# Reading an antibody interface with a FeoA domain protein

An arginine stands on a strand of this target, a FeoA domain protein from the Terrabacteria group, its positive charge set among valines and an isoleucine. What should an antibody Fv place around it, and against the neighbouring helix? All structures and outcomes here are computed, and none comes from a binding measurement.

Target sequence: MPLSMVSEGSEVEVARITGKTETRKHLENLGFVQGAKVKVLSEVNGDLIVVVKGVRVAIGKDMANKIMI

Starting Fv: VH: QVQLLESGGKLVKPGGSLRLSCAASGFTFSNYEMIWIRQAPGKGLEWISYINNKGSKMIYADSLMGRFTISRDNAKNSLYLQMNSLRTEDTAVYYCARESAFPLTPGVYTYTIEHWGQGTLVTVSS VL: DIVMTQSPLSLPVTPGEPASISCRSSQSLSFGDGYTSLEWYLQKPGQSPQLLIYLASKRLSGVPDRFSGSGSGTDFTLKISRVEAEDAGVYYCMQSLRFPYTFGGGTKVEIK

Predicted starting complex, target first:
């Protein structure tokens, strides 16, 4: 399922990244790689606030849909 | 026109308790993460606590040793800091602060502190 | 915790002269595609801090272009090309990469 469907407070593991090569590389550089743990801290208007590799970022719905868990 | 106004700072004795409030206006409060920061007289800035937009996740500086509790009431557009077991080293101006999102790439943002209140002075003294 | 170290502690400046403030972090503040989680704040006398620079080098809207931030990794600089009297106050760097956010010790800019 995509990361956009994960409830706040959950910790999940990345299975794969979908989408174009440029998008995949951006997400991988932020730490979204296969096996990476992602903690969902909050949701605001469909945007997820997450921690990946210790770094807190917000991921918009379209980008979160490309992160499969 | 983001506005943050702290209140409740006063003189208290060591071992006492005090609750600070921060009234927020000019933005949709329930969409924003909030932070408390303090500044001892003549000293630098110290981040002390974080709360997410829904009030379900809180993070504290280790230096507080579990003595403070951050909370929020989104219906009242208010942020709170409950301070217990106060010590002289807790004497500071306490700032309420709001995180803001800044774009990194399309659909990805980072957060940092953009807006600060004017502060409220807490004095802990015999 | 990431330790932030600023220098100098005090910086007396004649109006119209340039100023340069250094900040160093105990760990790299880089992430993603070369982003840097470093902020600069100014606290004018009797006021709360105000954000000047975010992502190490981006000026907040409304901040004069005489302020510029640079650096990456662990070494950062705030420059003021021509100091004005209103620039007096204490400048702080802060890292926002990880909680707890941590601040430098401050640099007091004084107008001579």
């Amino acid at each position: 399922m995509p990361l956009s469907m994960v409830s706040e407070g959950s910790e999940v593991e990345v299975a794969r990244i979908t989408g174009k090569t440029e998008t995949r590389k951006h997400l991988e550089n932020l730490g979204f790689v296969q096996g990476a743990k992602v903690k969902v801290l909050s949701e605001v208007n469909g945007d997820l606030i997450v921690v990946v590799k210790g770094v807190r970022v917000a991921i918009g719905k379209d980008m979160a849909n490309k992160i499969m868990i | 026109q983001v506005q943050l106004l702290e209140s409740g700072g006063k003189l208290v004795k060591p071992g006492g308790s005090l609750r600070l409030s921060c009234a927020a206006s000019g933005f949709t409060f329930s969409n924003y993460e909030m932070i408390w920061i303090r500044q001892a007289p003549g000293k630098g800035l110290e981040w002390i606590s974080y709360i997410n937009n829904k009030g379900s996740k809180m993070i504290y500086a280790d230096s507080l040793m579990g003595r403070f509790t951050i909370s929020r009431d989104n219906a009242k557009n208010s942020l709170y800091l409950q301070m217990n077991s106060l010590r002289t080293e807790d004497t500071a101006v306490y700032y309420c602060a709001r995180e803001s999102a800044f774009p990194l790439t399309p659909g990805v943002y980072t957060y940092t502190i953009e807006h600060w209140g004017q502060g409220t002075l807490v004095t802990v003294s015999s | 915790d990431i330790v932030m170290t600023q220098s100098p502690l005090s910086l007396p400046v004649t109006p119209g002269e340039p100023a340069s403030i250094s900040c160093r972090s105990s760990q790299s503040l880089s992430f993603g595609d070369g982003y840097t989680s470093l902020e600069w704040y100014l606290q004018k006398p009797g006021q709360s801090p105000q954000l000047l620079i975010y992502l190490a080098s981006k000026r907040l809207s409304g901040v004069p272009d005489r302020f510029s931030g640079s650096g990456s990794g662990t070494d950062f600089t705030l420059k003021i090309s021509r100091v004005e009297a209103e620039d007096a106050g204490v400048y702080y760097c802060m890292q926002s990469l990880r909680f707890p956010y941590t601040f430098g010790g401050g640099t007091k800019v004084e107008i001579k």

HC and LC mark the antibody's heavy and light chains, each numbered sequentially; residues without a prefix belong to the target. Each variant is built on, and compared with, the best design so far, called the template.

## LC Arg98Gln

LC Arg98, in CDR-L3, lies against Gly54 in a target loop and hydrogen-bonds to its backbone. Can neutral glutamine stand in?

The substitution is predicted to be tolerated, with no gain, and the template stays. Glutamine only grazes Gly54, suggesting that this hydrogen bond contributes little.

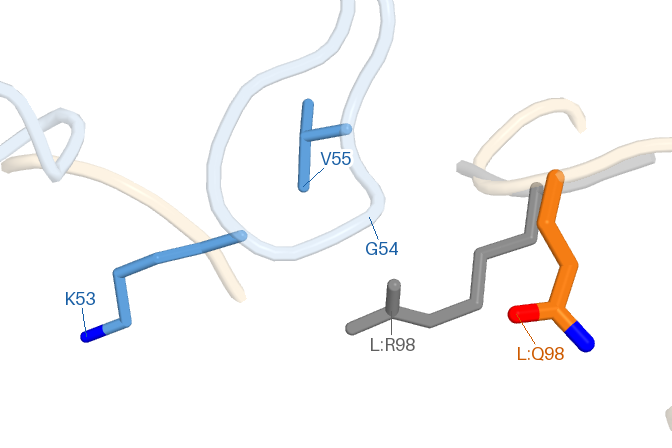
LC Arg98Gln beside Lys53, Gly54 and Val55, with the old side chain gray, the new one orange and target residues blue. Throughout, dashed lines are the polar contacts of just the one model drawn; the text counts only contacts that most of the models share.

## HC Glu99Gln

HC Glu99, in CDR-H3, forms a salt bridge with the strand arginine, Arg56. What happens if we keep its shape but remove its charge?

This variant underperforms in silico and is set aside. Glutamine scarcely reaches Arg56. An amide can still accept hydrogen bonds, so the negative charge is probably what matters.

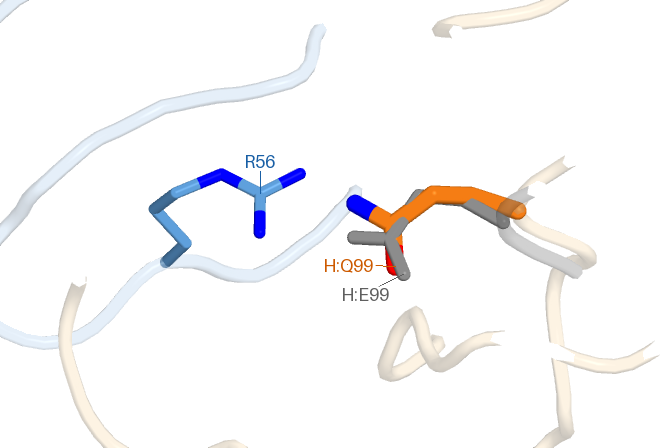
HC Glu99Gln with target Arg56.

## HC Ser56Thr and HC Thr105Gly

HC Ser56, in CDR-H2, brushes Glu8, while HC Thr105, in CDR-H3, has no stable partner on the target. Does it matter if one gains a methyl group and the other loses its side chain?

The pair is predicted to be advantageous and becomes the template. HC Thr56 makes no lasting contact and HC Gly105 just skims His26. However, HC Pro106 now rests against His26 and hydrogen-bonds to it through its backbone, and HC Val108 reaches Val57. Glycine may let the loop settle against the helix, though neither substitution is tested alone.

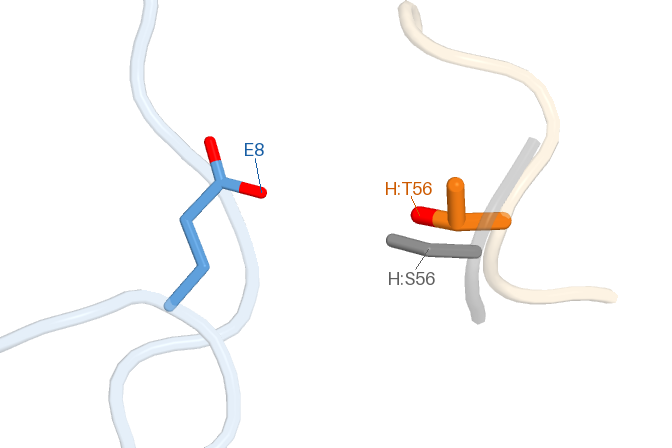
HC Ser56Thr with target Glu8.

## HC Glu33Arg and HC Asn52His

HC Glu33, in CDR-H1, contacts Ile49 and pairs with Arg56; HC Asn52, in CDR-H2, lightly touches Leu41 and Ser42. How does the interface take a charge reversal together with a new ring?

The prediction is severely damaging, and both are discarded. Arginine keeps the Ile49 contact but loses the salt bridge. Histidine hydrogen-bonds to Ser42, while HC Asn53 lets go of Ser42 and Val44. Repulsion from Arg56 is a likely cause, although histidine may share the blame.

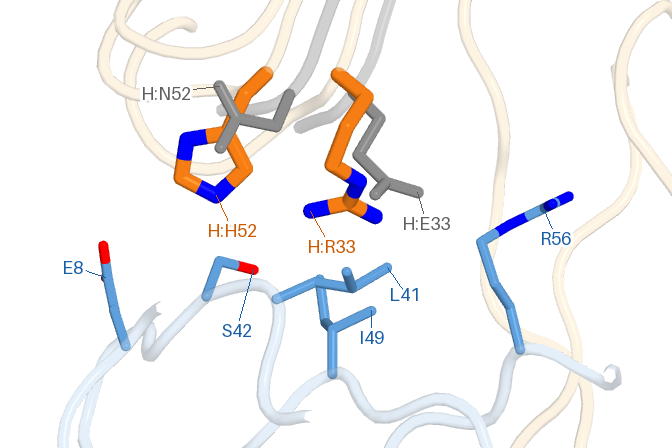
HC Glu33Arg and HC Asn52His with Glu8, Leu41, Ser42, Ile49 and Arg56.

## HC Gly105Tyr and LC Phe31Trp

HC Gly105 is barely in contact with His26, and LC Phe31, in CDR-L1, covers Leu30 and Val55. What do large aromatics do at both positions?

They underperform the template in silico. Tyrosine reaches His26 and Met63, and tryptophan keeps the phenylalanine's partners, but HC Pro106 leaves His26 and HC Val108 leaves Val57. The added bulk may unseat CDR-H3, costing more than the new contacts repay.

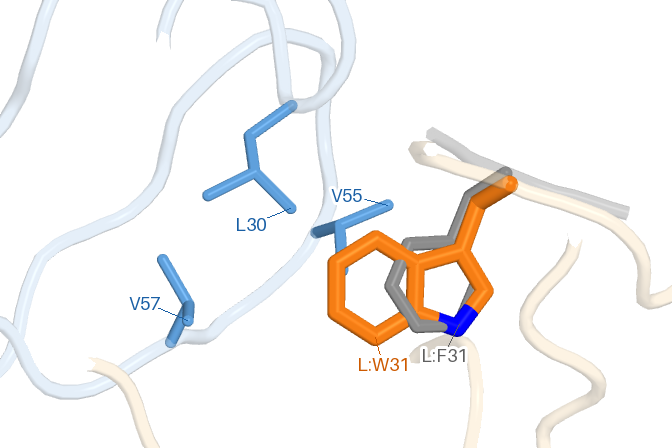
LC Phe31Trp with Leu30, Val55 and Val57.

## LC Gly32Phe

LC Gly32 passes close to Asn29 and Leu30 on the helix. What does a phenyl ring change?

Little, overall: it is predicted to be tolerated and is not adopted. The ring meets Leu30, Val52, Val55 and Val57, while HC Glu33 loses touch with Ile49. There appears to be room here, but more hydrophobic contact does not automatically make a better design.

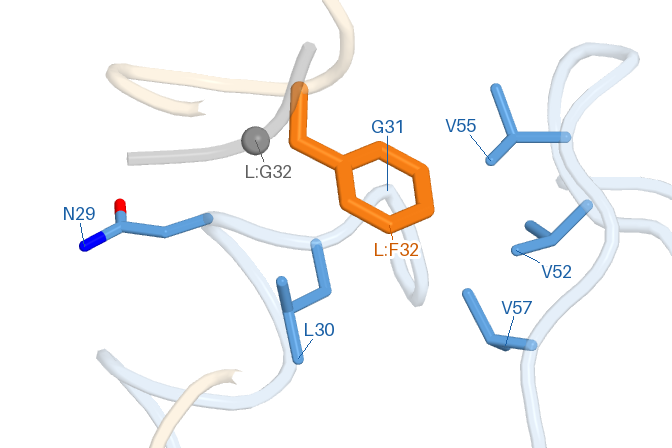
LC Gly32Phe with Asn29, Leu30, Gly31, Val52, Val55 and Val57.

## HC Glu33Leu and HC Val108Ile

HC Glu33 meets Ile49 and Arg56, and HC Val108 sits against Leu30 and Val57. Does a more hydrophobic pair suit these surroundings?

The combination is predicted to be damaging, so the template holds. Leucine keeps Ile49 but cannot form a salt bridge. Isoleucine contacts Leu30, Ile59 and Met63, and HC Pro106 parts from His26. Either the missing charge or a shifted loop could be responsible.

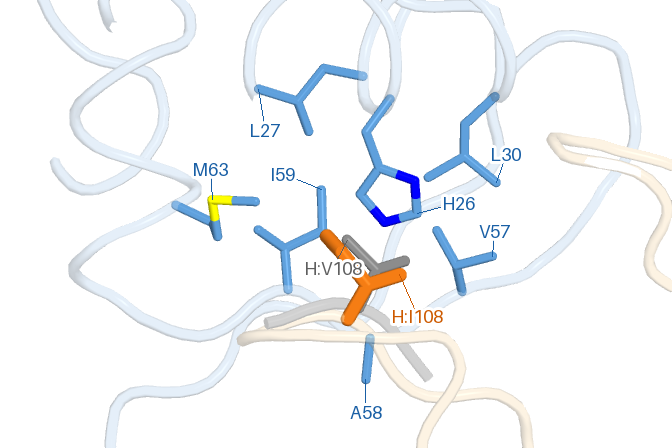
HC Val108Ile with His26, Leu27, Leu30, Val57, Ala58, Ile59 and Met63.

## HC Leu104Gly and LC Asp33Asn

HC Leu104, in CDR-H3, grazes His26, Leu30 and Val57, while LC Asp33 leans on Asn29. What follows from removing the first side chain and neutralizing the second?

In silico, the variant underperforms and is dropped. Glycine keeps only a faint touch on His26, and asparagine hardly meets Asn29. LC Phe31 also loses Val55, and LC Tyr35 loses Leu30. Leucine may support the surrounding loops, but its role cannot be separated from the aspartate's.

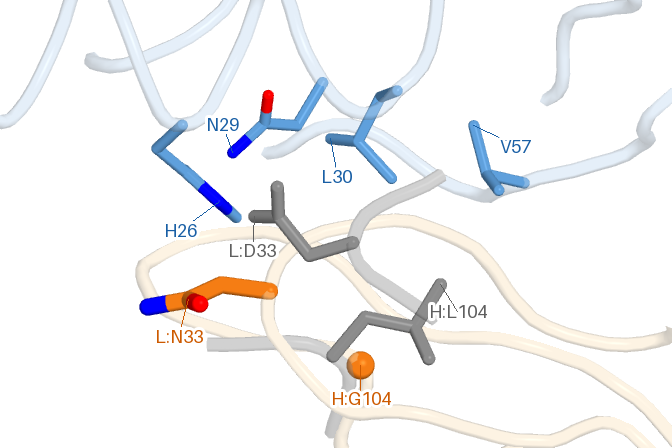
HC Leu104Gly and LC Asp33Asn with His26, Asn29, Leu30 and Val57.

## HC Asn31Thr and LC Arg98Ser

HC Asn31, in CDR-H1, rests against Val44, and LC Arg98 bonds to the Gly54 backbone. Can small hydroxyl-bearing residues take their places?

Together they are predicted to be damaging and are not kept. Threonine still meets Val44, whereas serine has no persistent target contact. Since glutamine gave up the same hydrogen bond without penalty, that loss alone is an unconvincing explanation.

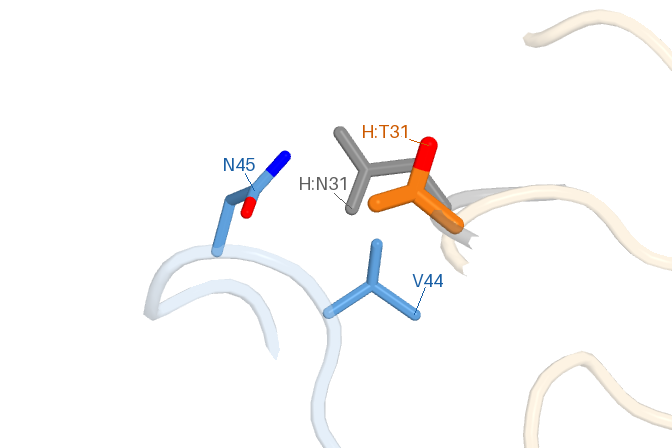
HC Asn31Thr with Val44 and Asn45.

## HC Asn31Ile and HC Tyr109Ile

HC Asn31 touches Val44. HC Tyr109, in CDR-H3, lies over Ala58, and their backbones are hydrogen-bonded. How does isoleucine fare at both sites?

This variant underperforms by a wide margin in silico, leaving the template unchanged. The Val44 contact and the backbone bond survive, but the side-chain packing against Ala58 disappears. A broad ring may cover that small residue better than a branched chain can, though HC Ile31 could also contribute.

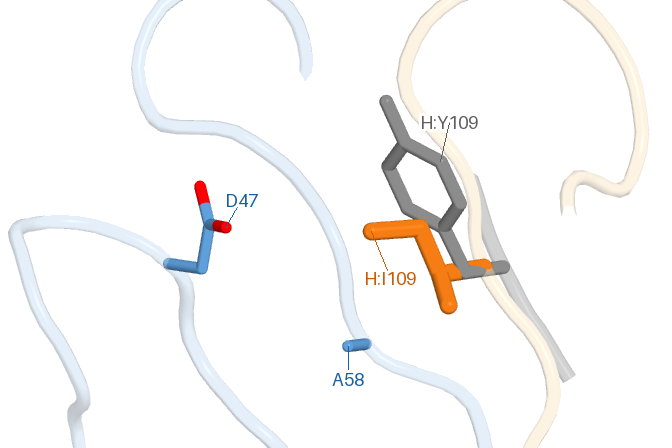
HC Tyr109Ile with Asp47 and Ala58.

## HC Gly105Thr and LC Gly34Glu

HC Gly105 skims His26, and LC Gly34, in CDR-L1, has no regular target contact. What if the original threonine returns, accompanied by a glutamate?

The predicted effect is damaging, and both glycines stay. Threonine only brushes His26, glutamate finds no partner, and HC Pro106 again loses its hold on His26. Both threonine and tyrosine at HC position 105 accompany this loss, which supports a role for glycine without isolating it.

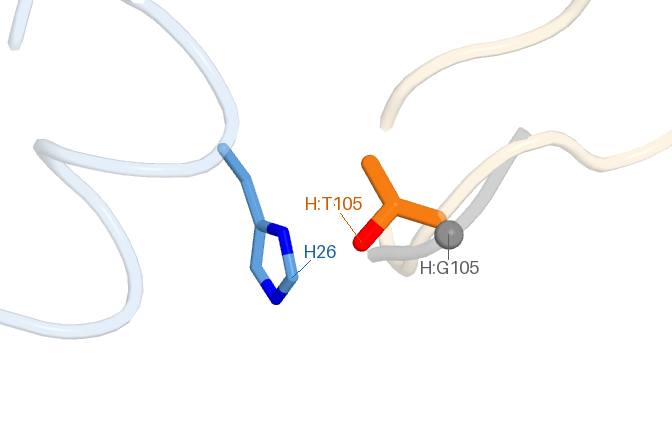
HC Gly105Thr with target His26.

## HC Glu33Arg

HC Glu33 contacts Ile49 and bridges to Arg56. What does reversing its charge do when nothing else changes?

Alone, the substitution is predicted to be severely damaging and is rejected. No reliable bound arrangement emerges, so there are no new contacts to describe. Replacing an attraction to Arg56 with a bulky like charge is the probable cause, and histidine at HC position 52 is not needed for a large loss.

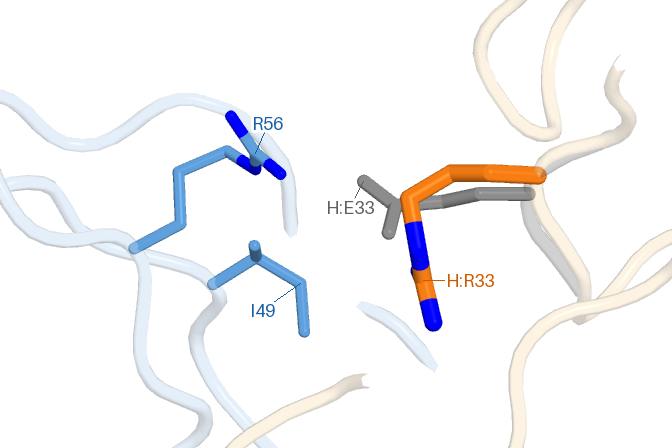
HC Glu33Arg with Ile49 and Arg56.

## HC Asn31Leu and LC Arg98Gly

HC Asn31 lies beside Val44, and LC Arg98 reaches the Gly54 backbone. How does leucine at one site combine with no side chain at the other?

The template prevails, as this pair underperforms in silico. Leucine retains Val44, while glycine makes no steady contact. Each replacement of HC Asn31 keeps Val44 yet appears in a poorer variant, always with a second substitution, so the cause remains open.

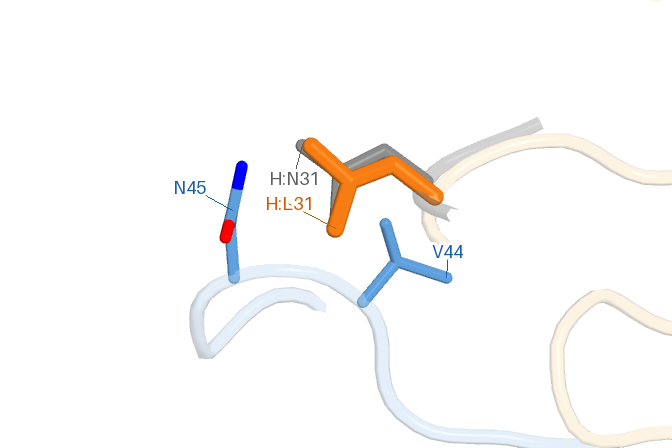
HC Asn31Leu with Val44 and Asn45.

## HC Leu104Ile

HC Leu104 has only glancing contacts with His26, Leu30 and Val57. Does moving a side-chain branch make any difference?

Isoleucine outperforms leucine in silico and enters the template. It makes the same light contacts, and LC Tyr35 loses Leu30, so the contacts do not explain the gain. Branching nearer the backbone may steady the loop.

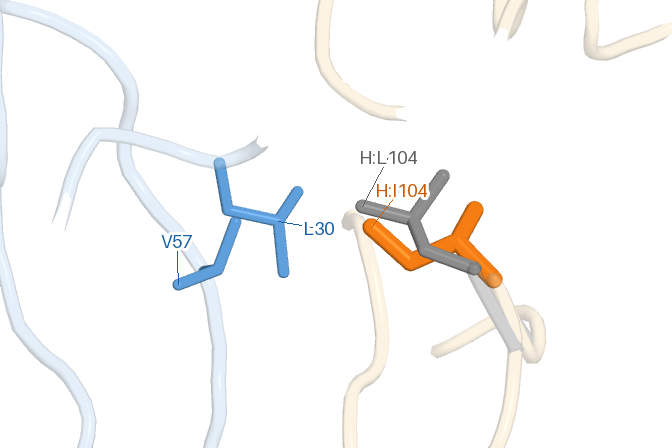
HC Leu104Ile with Leu30 and Val57.

## HC Asn52Thr and HC Ala101Arg

In this template, HC Asn52 hydrogen-bonds to the Leu41 backbone, and HC Ala101, in CDR-H3, has no settled target contact. What comes of threonine and arginine here?

Both are carried forward, because the pair is predicted to be advantageous. Threonine sits against Ser42, and arginine just reaches Val44 and Ala58. Elsewhere, HC Tyr50 meets Arg56, HC Lys54 gains a salt bridge with Glu43, and HC Val108 contacts Ile59. CDR-H2 may be better seated, although the credit cannot be divided.

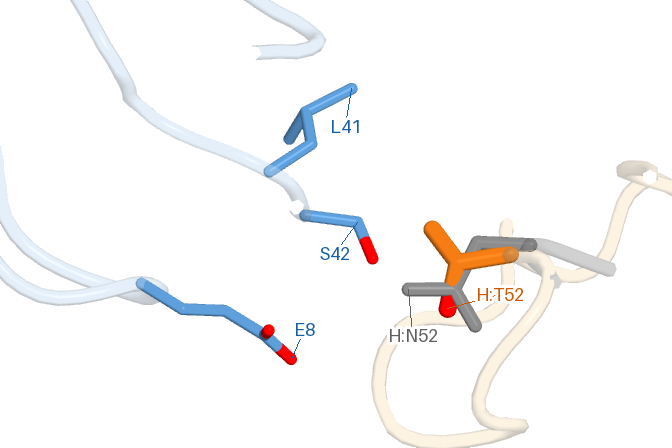
HC Asn52Thr with Glu8, Leu41 and Ser42.

## HC Tyr111Phe and LC Gly32Leu

HC Tyr111, in CDR-H3, spans Ile49, Arg56, Val57 and Ala58, while LC Gly32 grazes Asn29 and Leu30. What happens when one loses a hydroxyl and the other gains a hydrophobic chain?

The variant is predicted to be tolerated, roughly level with the template, which stays. Phenylalanine keeps the tyrosine's partners, and leucine contacts Asn29, Leu30 and Lys53. The hydroxyl seems dispensable, unless the two effects cancel.

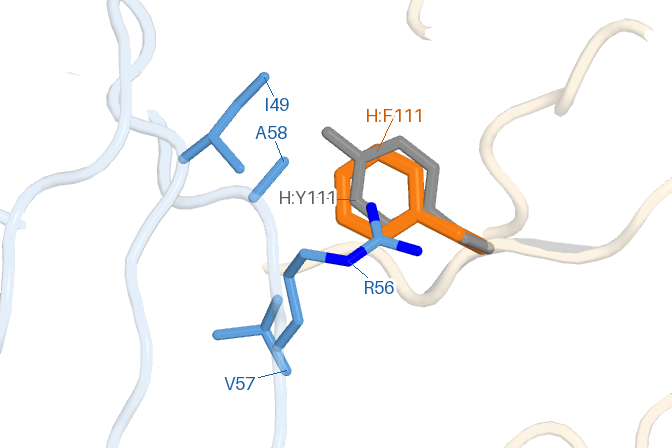
HC Tyr111Phe with Ile49, Arg56, Val57 and Ala58.

## The resulting design

The best design carries HC Asn52Thr, HC Ser56Thr, HC Ala101Arg, HC Leu104Ile and HC Thr105Gly. It far outperforms the starting Fv in silico, and its interface is predicted with confidence.

Final Fv: VH: QVQLLESGGKLVKPGGSLRLSCAASGFTFSNYEMIWIRQAPGKGLEWISYITNKGTKMIYADSLMGRFTISRDNAKNSLYLQMNSLRTEDTAVYYCARESRFPIGPGVYTYTIEHWGQGTLVTVSS VL: DIVMTQSPLSLPVTPGEPASISCRSSQSLSFGDGYTSLEWYLQKPGQSPQLLIYLASKRLSGVPDRFSGSGSGTDFTLKISRVEAEDAGVYYCMQSLRFPYTFGGGTKVEIK

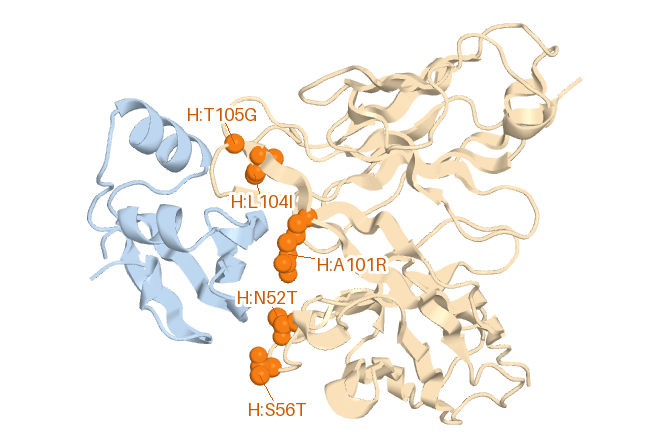
The final complex, with the target pale blue, the binder pale orange and side chains that differ from the start as orange spheres.

## What does this target want?

Above all, the predictions favor negative charge at Arg56, supplied by HC Glu33 and HC Glu99. Around them, HC Tyr50, HC Tyr111 and LC Phe99 lay aromatic rings against the arginine, and LC Tyr101 hydrogen-bonds to it.

Along the same strand, the favored design makes backbone bonds from HC Tyr109 to Ala58 and from HC Gly107 to Gly60, with a ring covering Ala58. The patch around Leu30, Val55 and Val57 takes hydrophobic partners, HC Val108 and LC Phe31. Near His26, the preference is for isoleucine at HC position 104 and, apparently, glycine at 105, with HC Pro106 against the helix. CDR-H2 adds polar contacts: HC Asn53 to Ser42, and HC Lys54 to Glu8 and Glu43.

The predictions argue against neutralizing or reversing the acidic residues facing Arg56 and, less conclusively, against replacing HC Tyr109 with a branched chain or adding bulk at HC position 105. Extra hydrophobic contact from LC position 32 brings no predicted gain.